The surface this binder covers is mostly loop, with one strand residue among the contacts. It mixes charged side chains with a nonpolar stretch of valine and prolines and an exposed tyrosine. It belongs to a HicA family toxin, the toxin half of a type II toxin-antitoxin system, from an Acidimicrobiia bacterium. The binder is a nanobody, a single antibody domain that reaches its target mainly through three loops, CDR1, CDR2 and CDR3.

Target sequence: MSRRLTPVSHRDLLRKLRSLGWEGPMRGSKHSHMVRPGREYPLTIPNPHSGQEVSVPLLRQILRQAGISRDEWLDG

Starting binder sequence: QVQLVESGGGLVQPGGRLRLSCAASGFTFSIILYQWYRQSPGTERELVAAIASEGGWTDYGDSVKGRFTISRDNAKTTVYLEMNSLKPEDTATYYCSAWDDDGRYWGRGTQVTVSS

Predicted complex (target, then binder):
């Protein structure tokens, strides 16, 4: 049975992205951004001020943007 | 209209030093990240250095670590690249890039030539 993505807190999102080599965040007006050596694009994530967990659909979008597979995310 | 204007390029001898500047203007949102890239004819553009607009985060390409220093002055919306111990392989057009919430913007570049 495949492991499923679950919603995450903003704090846990940052912690796991950092463990996968992403650094930041840099807080913009509308979003926050993270960077990784060797990646040209900053990764866009929600600002913590939203107060909400990151939903599975949004998490999928973040992982796709970051080039992180579901298994990498779940293992990290 | 967003503009990034590089300056400070030129011709320098091996072992020499240059300081590049990039003045940013016309941004609607706060800048979040500045980058310097370079490109020589026949090669792919490569990241030289990056600096976040807040905090102390920086990153450097392997070939320039220890020789180049990126810095910023947020009051002037300007990023700098101090280049020391220059080598012929540093010869390239150097481009400034900056990101805000809407995306990335590029300057036109400034030429750096390291030659005897």
């Amino acid at each position: 049975m495949s492991r499923r993505l679950t919603p995450v807190s903003h704090r846990d999102l940052l912690r796991k992205l950092r463990s996968l080599g992403w650094e930041g965040p840099m807080r913009g007006s509308k979003h926050s951004h993270m960077v990784r050596p060797g990646r040209e694009y900053p990764l866009t994530i929600p600002n913590p001020h939203s107060g909400q967990e990151v939903s599975v659909p949004l998490l999928r979008q973040i992982l796709r943007q970051a080039g992180i597979s579901r298994d990498e995310w779940l293992d990290g | 209209q967003v503009q990034l204007v590089e300056s400070g390029g030129g011709l320098v001898q091996p072992g020499g030093r240059l300081r590049l500047s990039c003045a940013a203007s016309g941004f609607t949102f706060s800048i979040i990240l500045y980058q310097w890239y370079r490109q020589s004819p026949g090669t792919e553009r490569e990241l030289v250095a990056a600096i976040a607009s807040e905090g102390g985060w920086t990153d450097y390409g392997d070939s320039v670590k220890g020789r180049f220093t990126i810095s910023r002055d947020n009051a002037k919306t300007t990023v700098y690249l101090e280049m020391n111990s220059l080598k012929p392989e540093d010869t390239a057009t150097y481009y400034c890039s900056a990101w805000d919430d809407d995306g990335r913007y590029w300057g036109r570049g400034t030429q750096v030539t390291v030659s005897s």

Residues are numbered sequentially along each chain as shown, not by an antibody numbering scheme. All structures and outcomes here come from computation; nobody has yet checked any of them at the bench.

In the starting model, CDR1 of the binder places Ile32 against target His33, the strand residue, and Leu33 against target Val35. From CDR2, Trp57 hydrogen-bonds to Glu23 and also touches Val35, while Asp59 lies against Pro37. CDR3 supplies the rest. Trp99 covers Tyr41 and Pro42, Asp101 reaches Gly28, Ser29, Lys30 and His33, Asp102 forms a salt bridge with Lys30, and Arg104 forms one with Glu40.

Each step below makes one mutation in the reference, the best design at that point. The starting design is the first reference.

### Step 1: L33G

The mutation L33G, in CDR1, is predicted to bind more weakly than the reference. Leu33 rests on target Val35. Glycine has no side chain to do so, and the model no longer settles on a trustworthy placement, so no new contacts can be read. The likely reason is the loss of nonpolar bulk next to valine. The reference stays as it is.

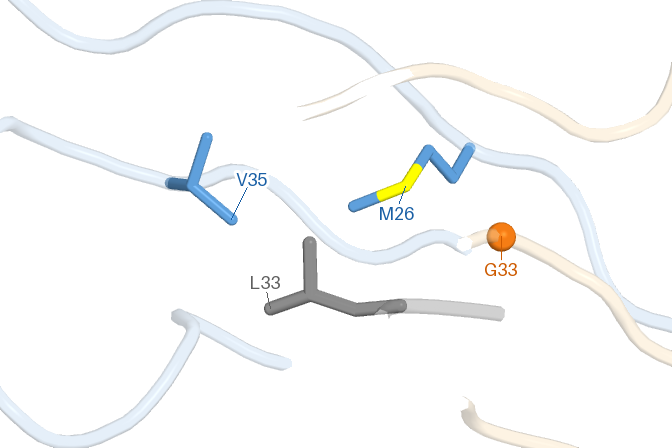
Close-up of L33G, with the old side chain in gray, the new one in orange and target residues Met26 and Val35 in blue. Only one of the repeated predictions is pictured each time, with dashes for its possible hydrogen bonds; only those that persist from model to model count as bonds in the text.

### Step 2: L33F

With L33F, the same CDR1 position receives a larger, aromatic side chain, and the design is expected to be a weaker binder. Phenylalanine is nonpolar, as leucine is, so polarity is not the obvious problem. Its size may be, since the contact with target Val35 is no longer modelled with any confidence. The starting design remains the reference.

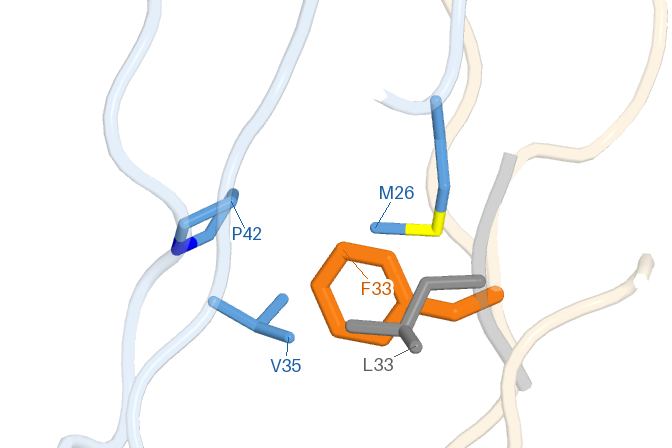
Close-up of L33F, with target residues Met26, Val35 and Pro42.

### Step 3: D102N

D102N, in CDR3, is predicted to bind about as tightly as the reference. Asp102 forms a salt bridge with target Lys30; asparagine, similar in size but uncharged, makes a hydrogen bond to the same lysine instead. The charge pair therefore seems to add little overall in the model. The mutation is not carried forward.

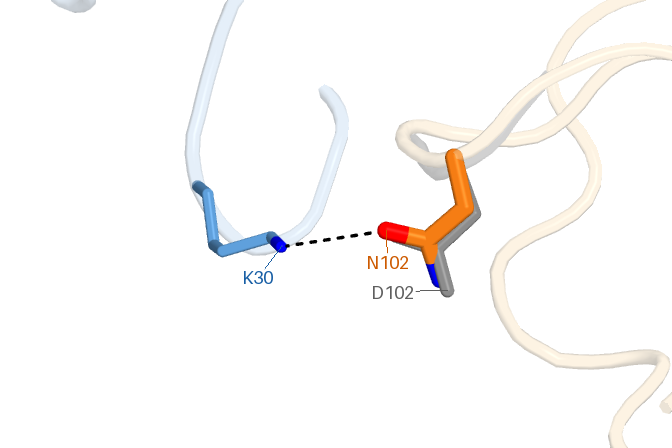
Close-up of D102N, with target residue Lys30.

### Step 4: L33V

L33V shortens the CDR1 side chain slightly and leaves predicted binding essentially unchanged. Val33 only grazes target Val35 and Pro42, where Leu33 had a firmer hold on Val35. The salt bridge between binder Arg104 and target Glu40 also disappears. The contacts alone would suggest a loss, and they do not explain why none is predicted. Valine is at least still nonpolar and close to leucine in size. Leu33 is kept in the reference.

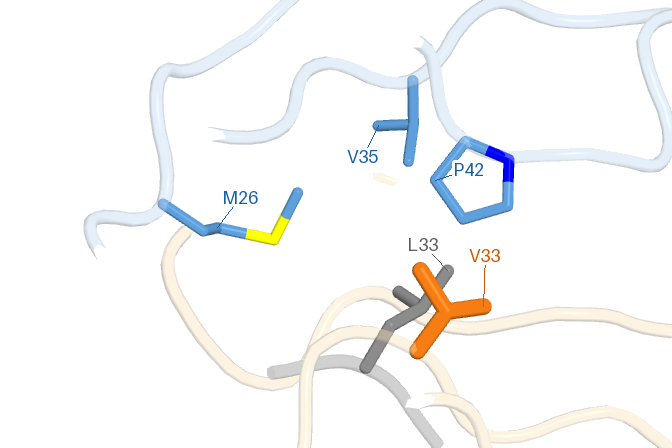
Close-up of L33V, with target residues Met26, Val35 and Pro42.

### Step 5: W57F

W57F, in CDR2, is predicted to bind far more tightly, and it becomes the new reference. Trp57 hydrogen-bonds to target Glu23 and touches Glu23 and Val35. Phe57 gives up the hydrogen bond but keeps both neighbors and adds contacts with Arg36 and Pro37. A plausible reason is that the smaller, wholly nonpolar ring settles better on this part of the surface.

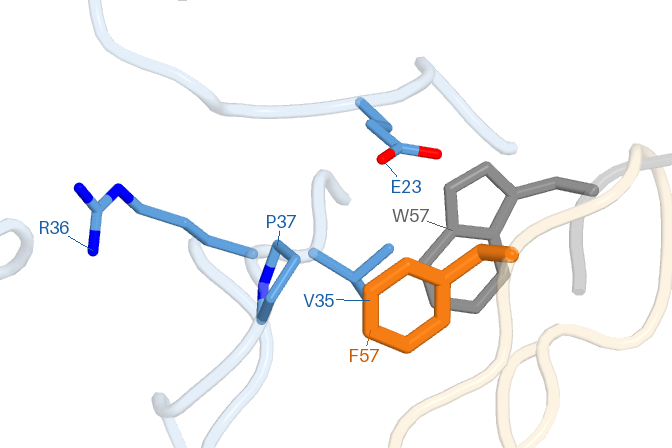
Close-up of W57F, with target residues Glu23, Val35, Arg36 and Pro37.

### Step 6: A52M

A52M, also in CDR2, is predicted to destabilize the complex. Ala52 makes only slight contact with target Met26, whereas Met52 lies against both Met26 and Val35. More nonpolar contact would normally look helpful, so the contacts do not account for this result. The longer side chain may carry a cost that they do not show. The reference keeps Ala52.

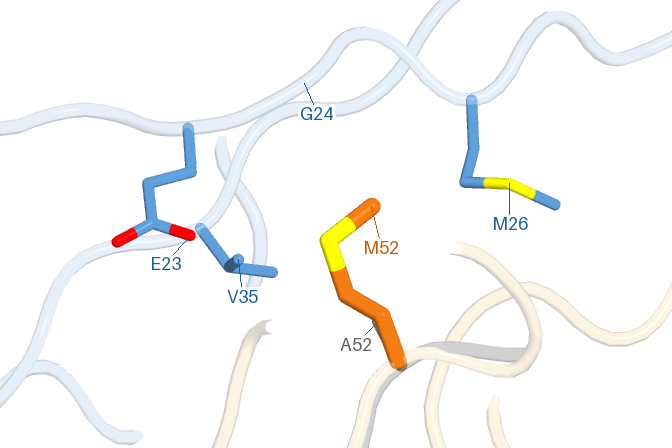
Close-up of A52M, with target residues Glu23, Gly24, Met26 and Val35.

### Step 7: D101S

D101S, in CDR3, is expected to be a far weaker binder. In the current reference, Asp101 touches target Gly28 and Lys30, hydrogen-bonds to the backbone of Ser29, Lys30 and His31, and also hydrogen-bonds to the side chains of Ser29 and His33. Ser101 keeps only a light touch on His33, and the neighboring salt bridge from Asp102 to Lys30 is lost too. Serine is smaller and uncharged, and the missing negative charge probably matters beside a lysine. Asp101 stays in the reference.

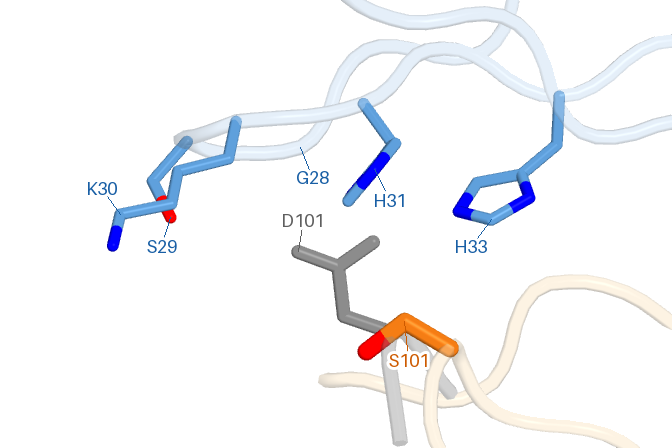
Close-up of D101S, with target residues Gly28, Ser29, Lys30, His31 and His33.

### Step 8: D59R

D59R reverses the charge at a CDR2 position, and the complex is predicted to be strongly destabilized. Asp59 sits against target Pro37 and hydrogen-bonds to the backbone of Gly38. For Arg59 the model gives no dependable arrangement. A long, positive side chain is probably a poor substitute for a short acid here, particularly with target Arg36 and Arg39 close by in sequence. The mutation is dropped.

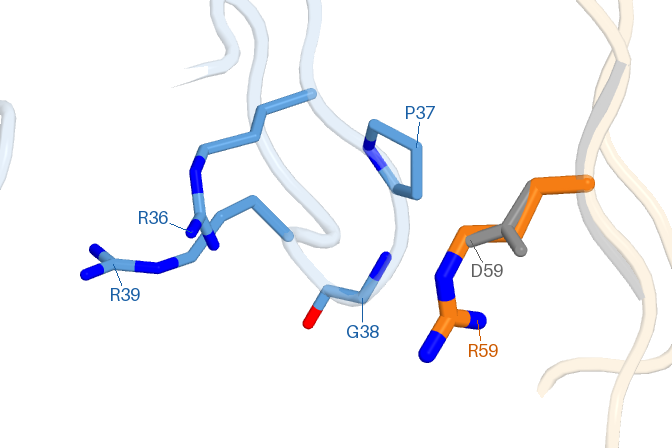
Close-up of D59R, with the variant laid onto the earlier design's pose and target residues Pro37, Gly38, Arg36 and Arg39.

### Step 9: I32P

I32P, in CDR1, is predicted to bind far more weakly. Ile32 makes nonpolar contact with target Met26, His33 and Pro42, a small cluster near the middle of the interface. With Pro32, no reliable pose emerges. Proline restricts the backbone, which may disturb the loop as well as the contact. Ile32 remains in the reference.

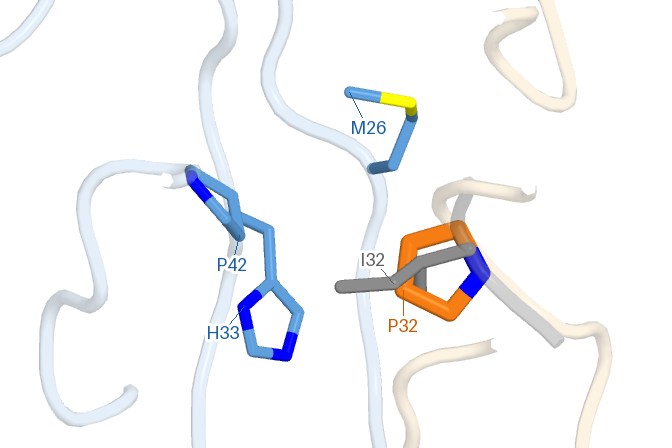
Close-up of I32P, with target residues Met26, His33 and Pro42.

### Step 10: D102L

D102L leaves predicted binding about where it was. The salt bridge from Asp102 to target Lys30 goes, and Leu102 has no lasting contact with the target. Since a nonpolar residue is tolerated here, the salt bridge again appears to contribute little on balance. The reference retains Asp102.

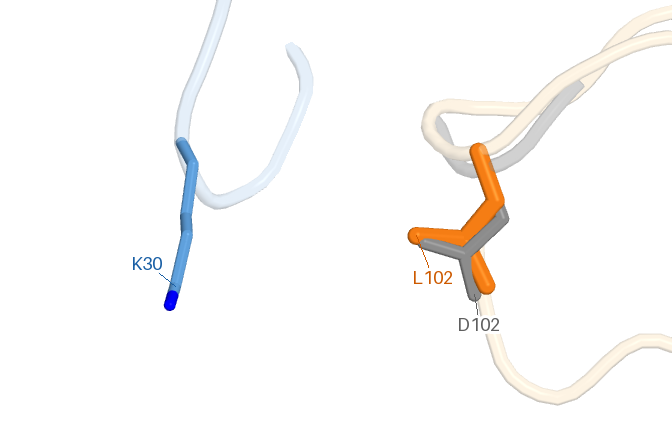
Close-up of D102L, with target residue Lys30.

### Step 11: D59G

D59G removes the CDR2 side chain altogether and is expected to be a much weaker binder. Without it, nothing can lie against target Pro37 or hydrogen-bond to the backbone of Gly38 as Asp59 does, and the modelled pose is no longer one to rely on. Losing the acid group is the simplest explanation. The reference does not change.

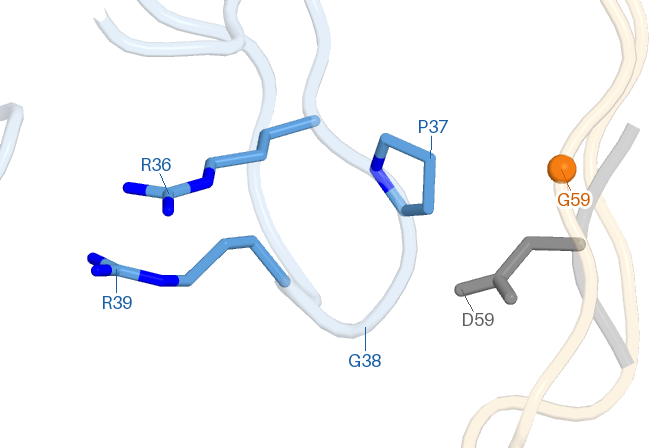
Close-up of D59G, with target residues Arg36, Pro37, Gly38 and Arg39.

### Step 12: L33A

L33A, in CDR1, is predicted to destabilize the complex strongly. In this reference Leu33 touches target Pro42 as well as Val35. Alanine is nonpolar but much smaller, and the model finds no convincing placement for the variant. Too little bulk is the likely fault. Leu33 is retained.

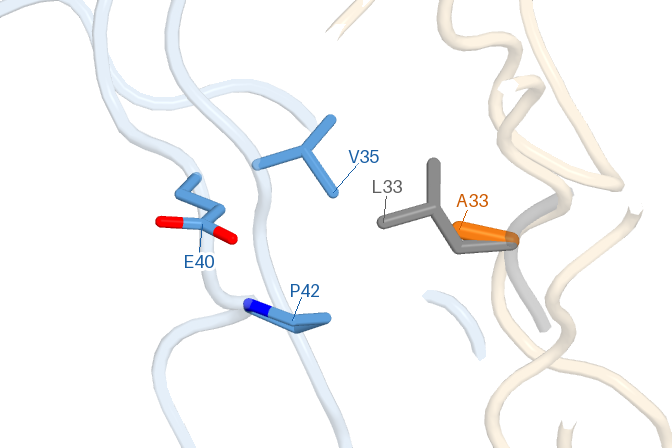
Close-up of L33A, with target residues Val35, Glu40 and Pro42.

### Step 13: D101N

D101N swaps the CDR3 acid for its neutral look-alike, and predicted binding becomes far weaker. Asp101 contacts Gly28 and Lys30 and hydrogen-bonds across target residues Ser29 to His33. Asn101 is nearly the same size and still polar, yet its pose cannot be trusted. That points to the negative charge as the feature that matters. The mutation is not kept.

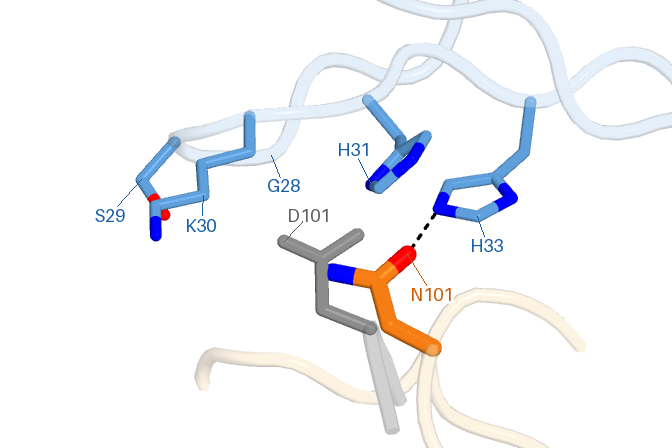
Close-up of D101N, with target residues Gly28, Ser29, Lys30, His31 and His33.

### Step 14: I32Y

I32Y, in CDR1, is predicted to bind more tightly and becomes the new reference, alongside Phe57. Tyr32 keeps all three of Ile32's neighbors, target Met26, His33 and Pro42, and adds a hydrogen bond to His33. Elsewhere, Asp101 loses its hydrogen bond to the Ser29 side chain. Tyrosine probably helps by pairing a broad aromatic ring with a polar group beside histidine.

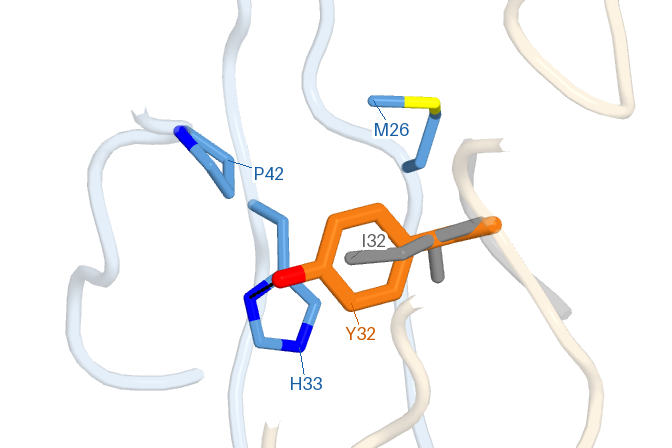
Close-up of I32Y, with target residues Met26, His33 and Pro42.

### Step 15: F57W

F57W restores the original CDR2 tryptophan in the new reference, and the design is expected to be a weaker binder. Trp57 touches target Val35, Arg36 and Pro37 just as Phe57 does, and Glu23 besides. Asp101 gains hydrogen bonds to Ser29 and His31, while binder Phe29 loses its contact with Ser29. The tally of contacts does not explain the drop, although the larger ring may simply fit less well. Phe57 stays.

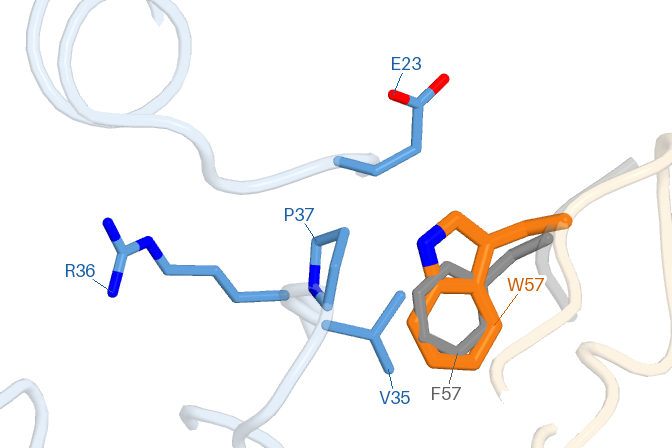
Close-up of F57W, with target residues Glu23, Val35, Arg36 and Pro37.

### Step 16: W99H

W99H, in CDR3, is predicted to bind far more weakly. Trp99 covers target Tyr41 and Pro42; His99 reaches only Pro42. Other contacts shift as well. Leu47 leaves Glu40, Asp101 leaves Lys30, and Asp102 loses its salt bridge with Lys30, while Phe57 gains Glu23 and Arg104 gains a salt bridge with Glu40. Histidine's smaller, more polar ring is probably a poor replacement for tryptophan's broad surface. The reference keeps Trp99.

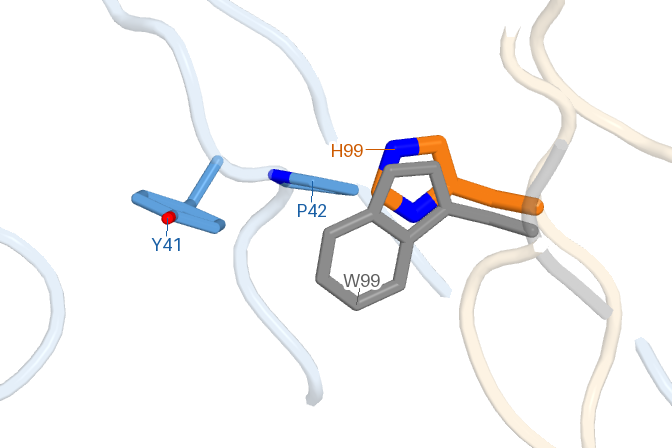
Close-up of W99H, with target residues Tyr41 and Pro42.

### Step 17: D101N

D101N returns, now alongside Tyr32, and is again predicted to destabilize the complex strongly. This time the contacts can be read. Asn101 keeps the hydrogen bond to target His33 but loses those to the backbone of Ser29 and Lys30, along with its contact with Gly28 and Lys30. Asp102 also loses its salt bridge with Lys30. A new salt bridge from Arg104 to Glu40 does not make up for this. The absent negative charge remains the likeliest cause, and Asp101 stays.

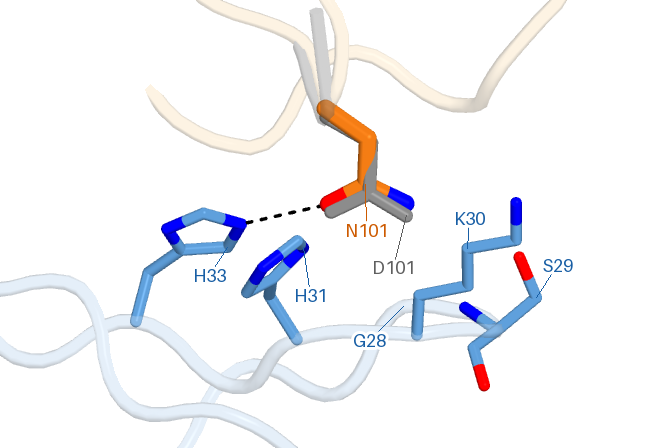
Close-up of D101N in the design carrying Tyr32, with target residues Gly28, Ser29, Lys30, His31 and His33.

### Step 18: D59H

D59H, in CDR2, is expected to be a far weaker binder. His59 still lies against target Pro37 but no longer hydrogen-bonds to the backbone of Gly38. Leu33 also loses Pro42, and Tyr37 loses its hydrogen bond to Glu40. Arg45 and Arg104 both gain salt bridges with Glu40, without rescuing the prediction. Contact with the proline is evidently not enough, and the acid group is probably what is missed. The reference stands.

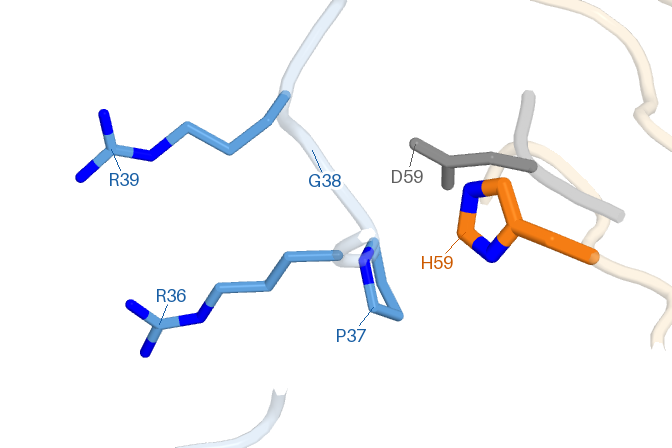
Close-up of D59H, with target residues Arg36, Pro37, Gly38 and Arg39.

### The best design and what this target wants

The best design is the starting binder with W57F and I32Y. It is predicted to bind far more tightly than the start, though confidence in its modelled interface is only moderate.

Best binder sequence: QVQLVESGGGLVQPGGRLRLSCAASGFTFSIYLYQWYRQSPGTERELVAAIASEGGFTDYGDSVKGRFTISRDNAKTTVYLEMNSLKPEDTATYYCSAWDDDGRYWGRGTQVTVSS

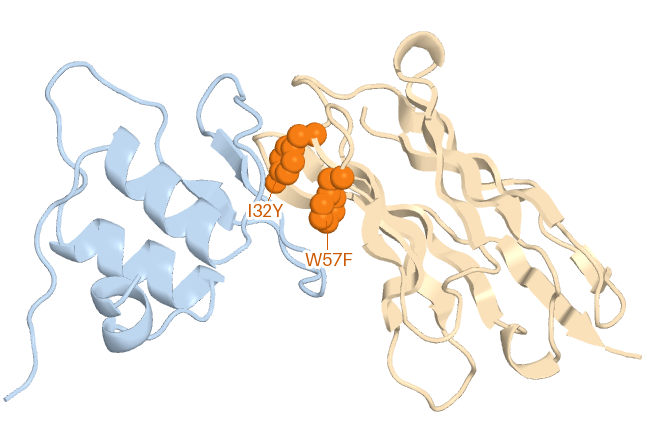
The whole complex, with the target in pale blue, the binder in pale orange and the side chains that differ from the start, Phe57 and Tyr32, as orange spheres.

The predictions favor an acid at two binder positions above all. Asp101 serves the stretch from target Gly28 to His33, and neither serine nor asparagine replaces it. Asp59 serves Pro37 and the backbone of Gly38, where arginine, glycine and histidine all fail by a wide margin. Keeping both aspartates is the safest choice.

Around them, the target favors nonpolar and aromatic side chains of the right size. Position 33 wants a mid-sized nonpolar residue against Val35: leucine and valine are predicted to be about equal, while glycine, alanine and phenylalanine are worse. At position 57 phenylalanine is preferred to tryptophan in both backgrounds tested. At position 32 tyrosine is preferred to isoleucine beside Met26, His33 and Pro42, and proline should be avoided. Position 99 favors tryptophan over Tyr41 and Pro42, though histidine is the only alternative tried.

Two cautions follow. More contact is not always better, as methionine at position 52 and tryptophan at position 57 show. Nor is every salt bridge worth defending: asparagine and leucine at position 102 cost nothing noticeable, so that position looks free to vary.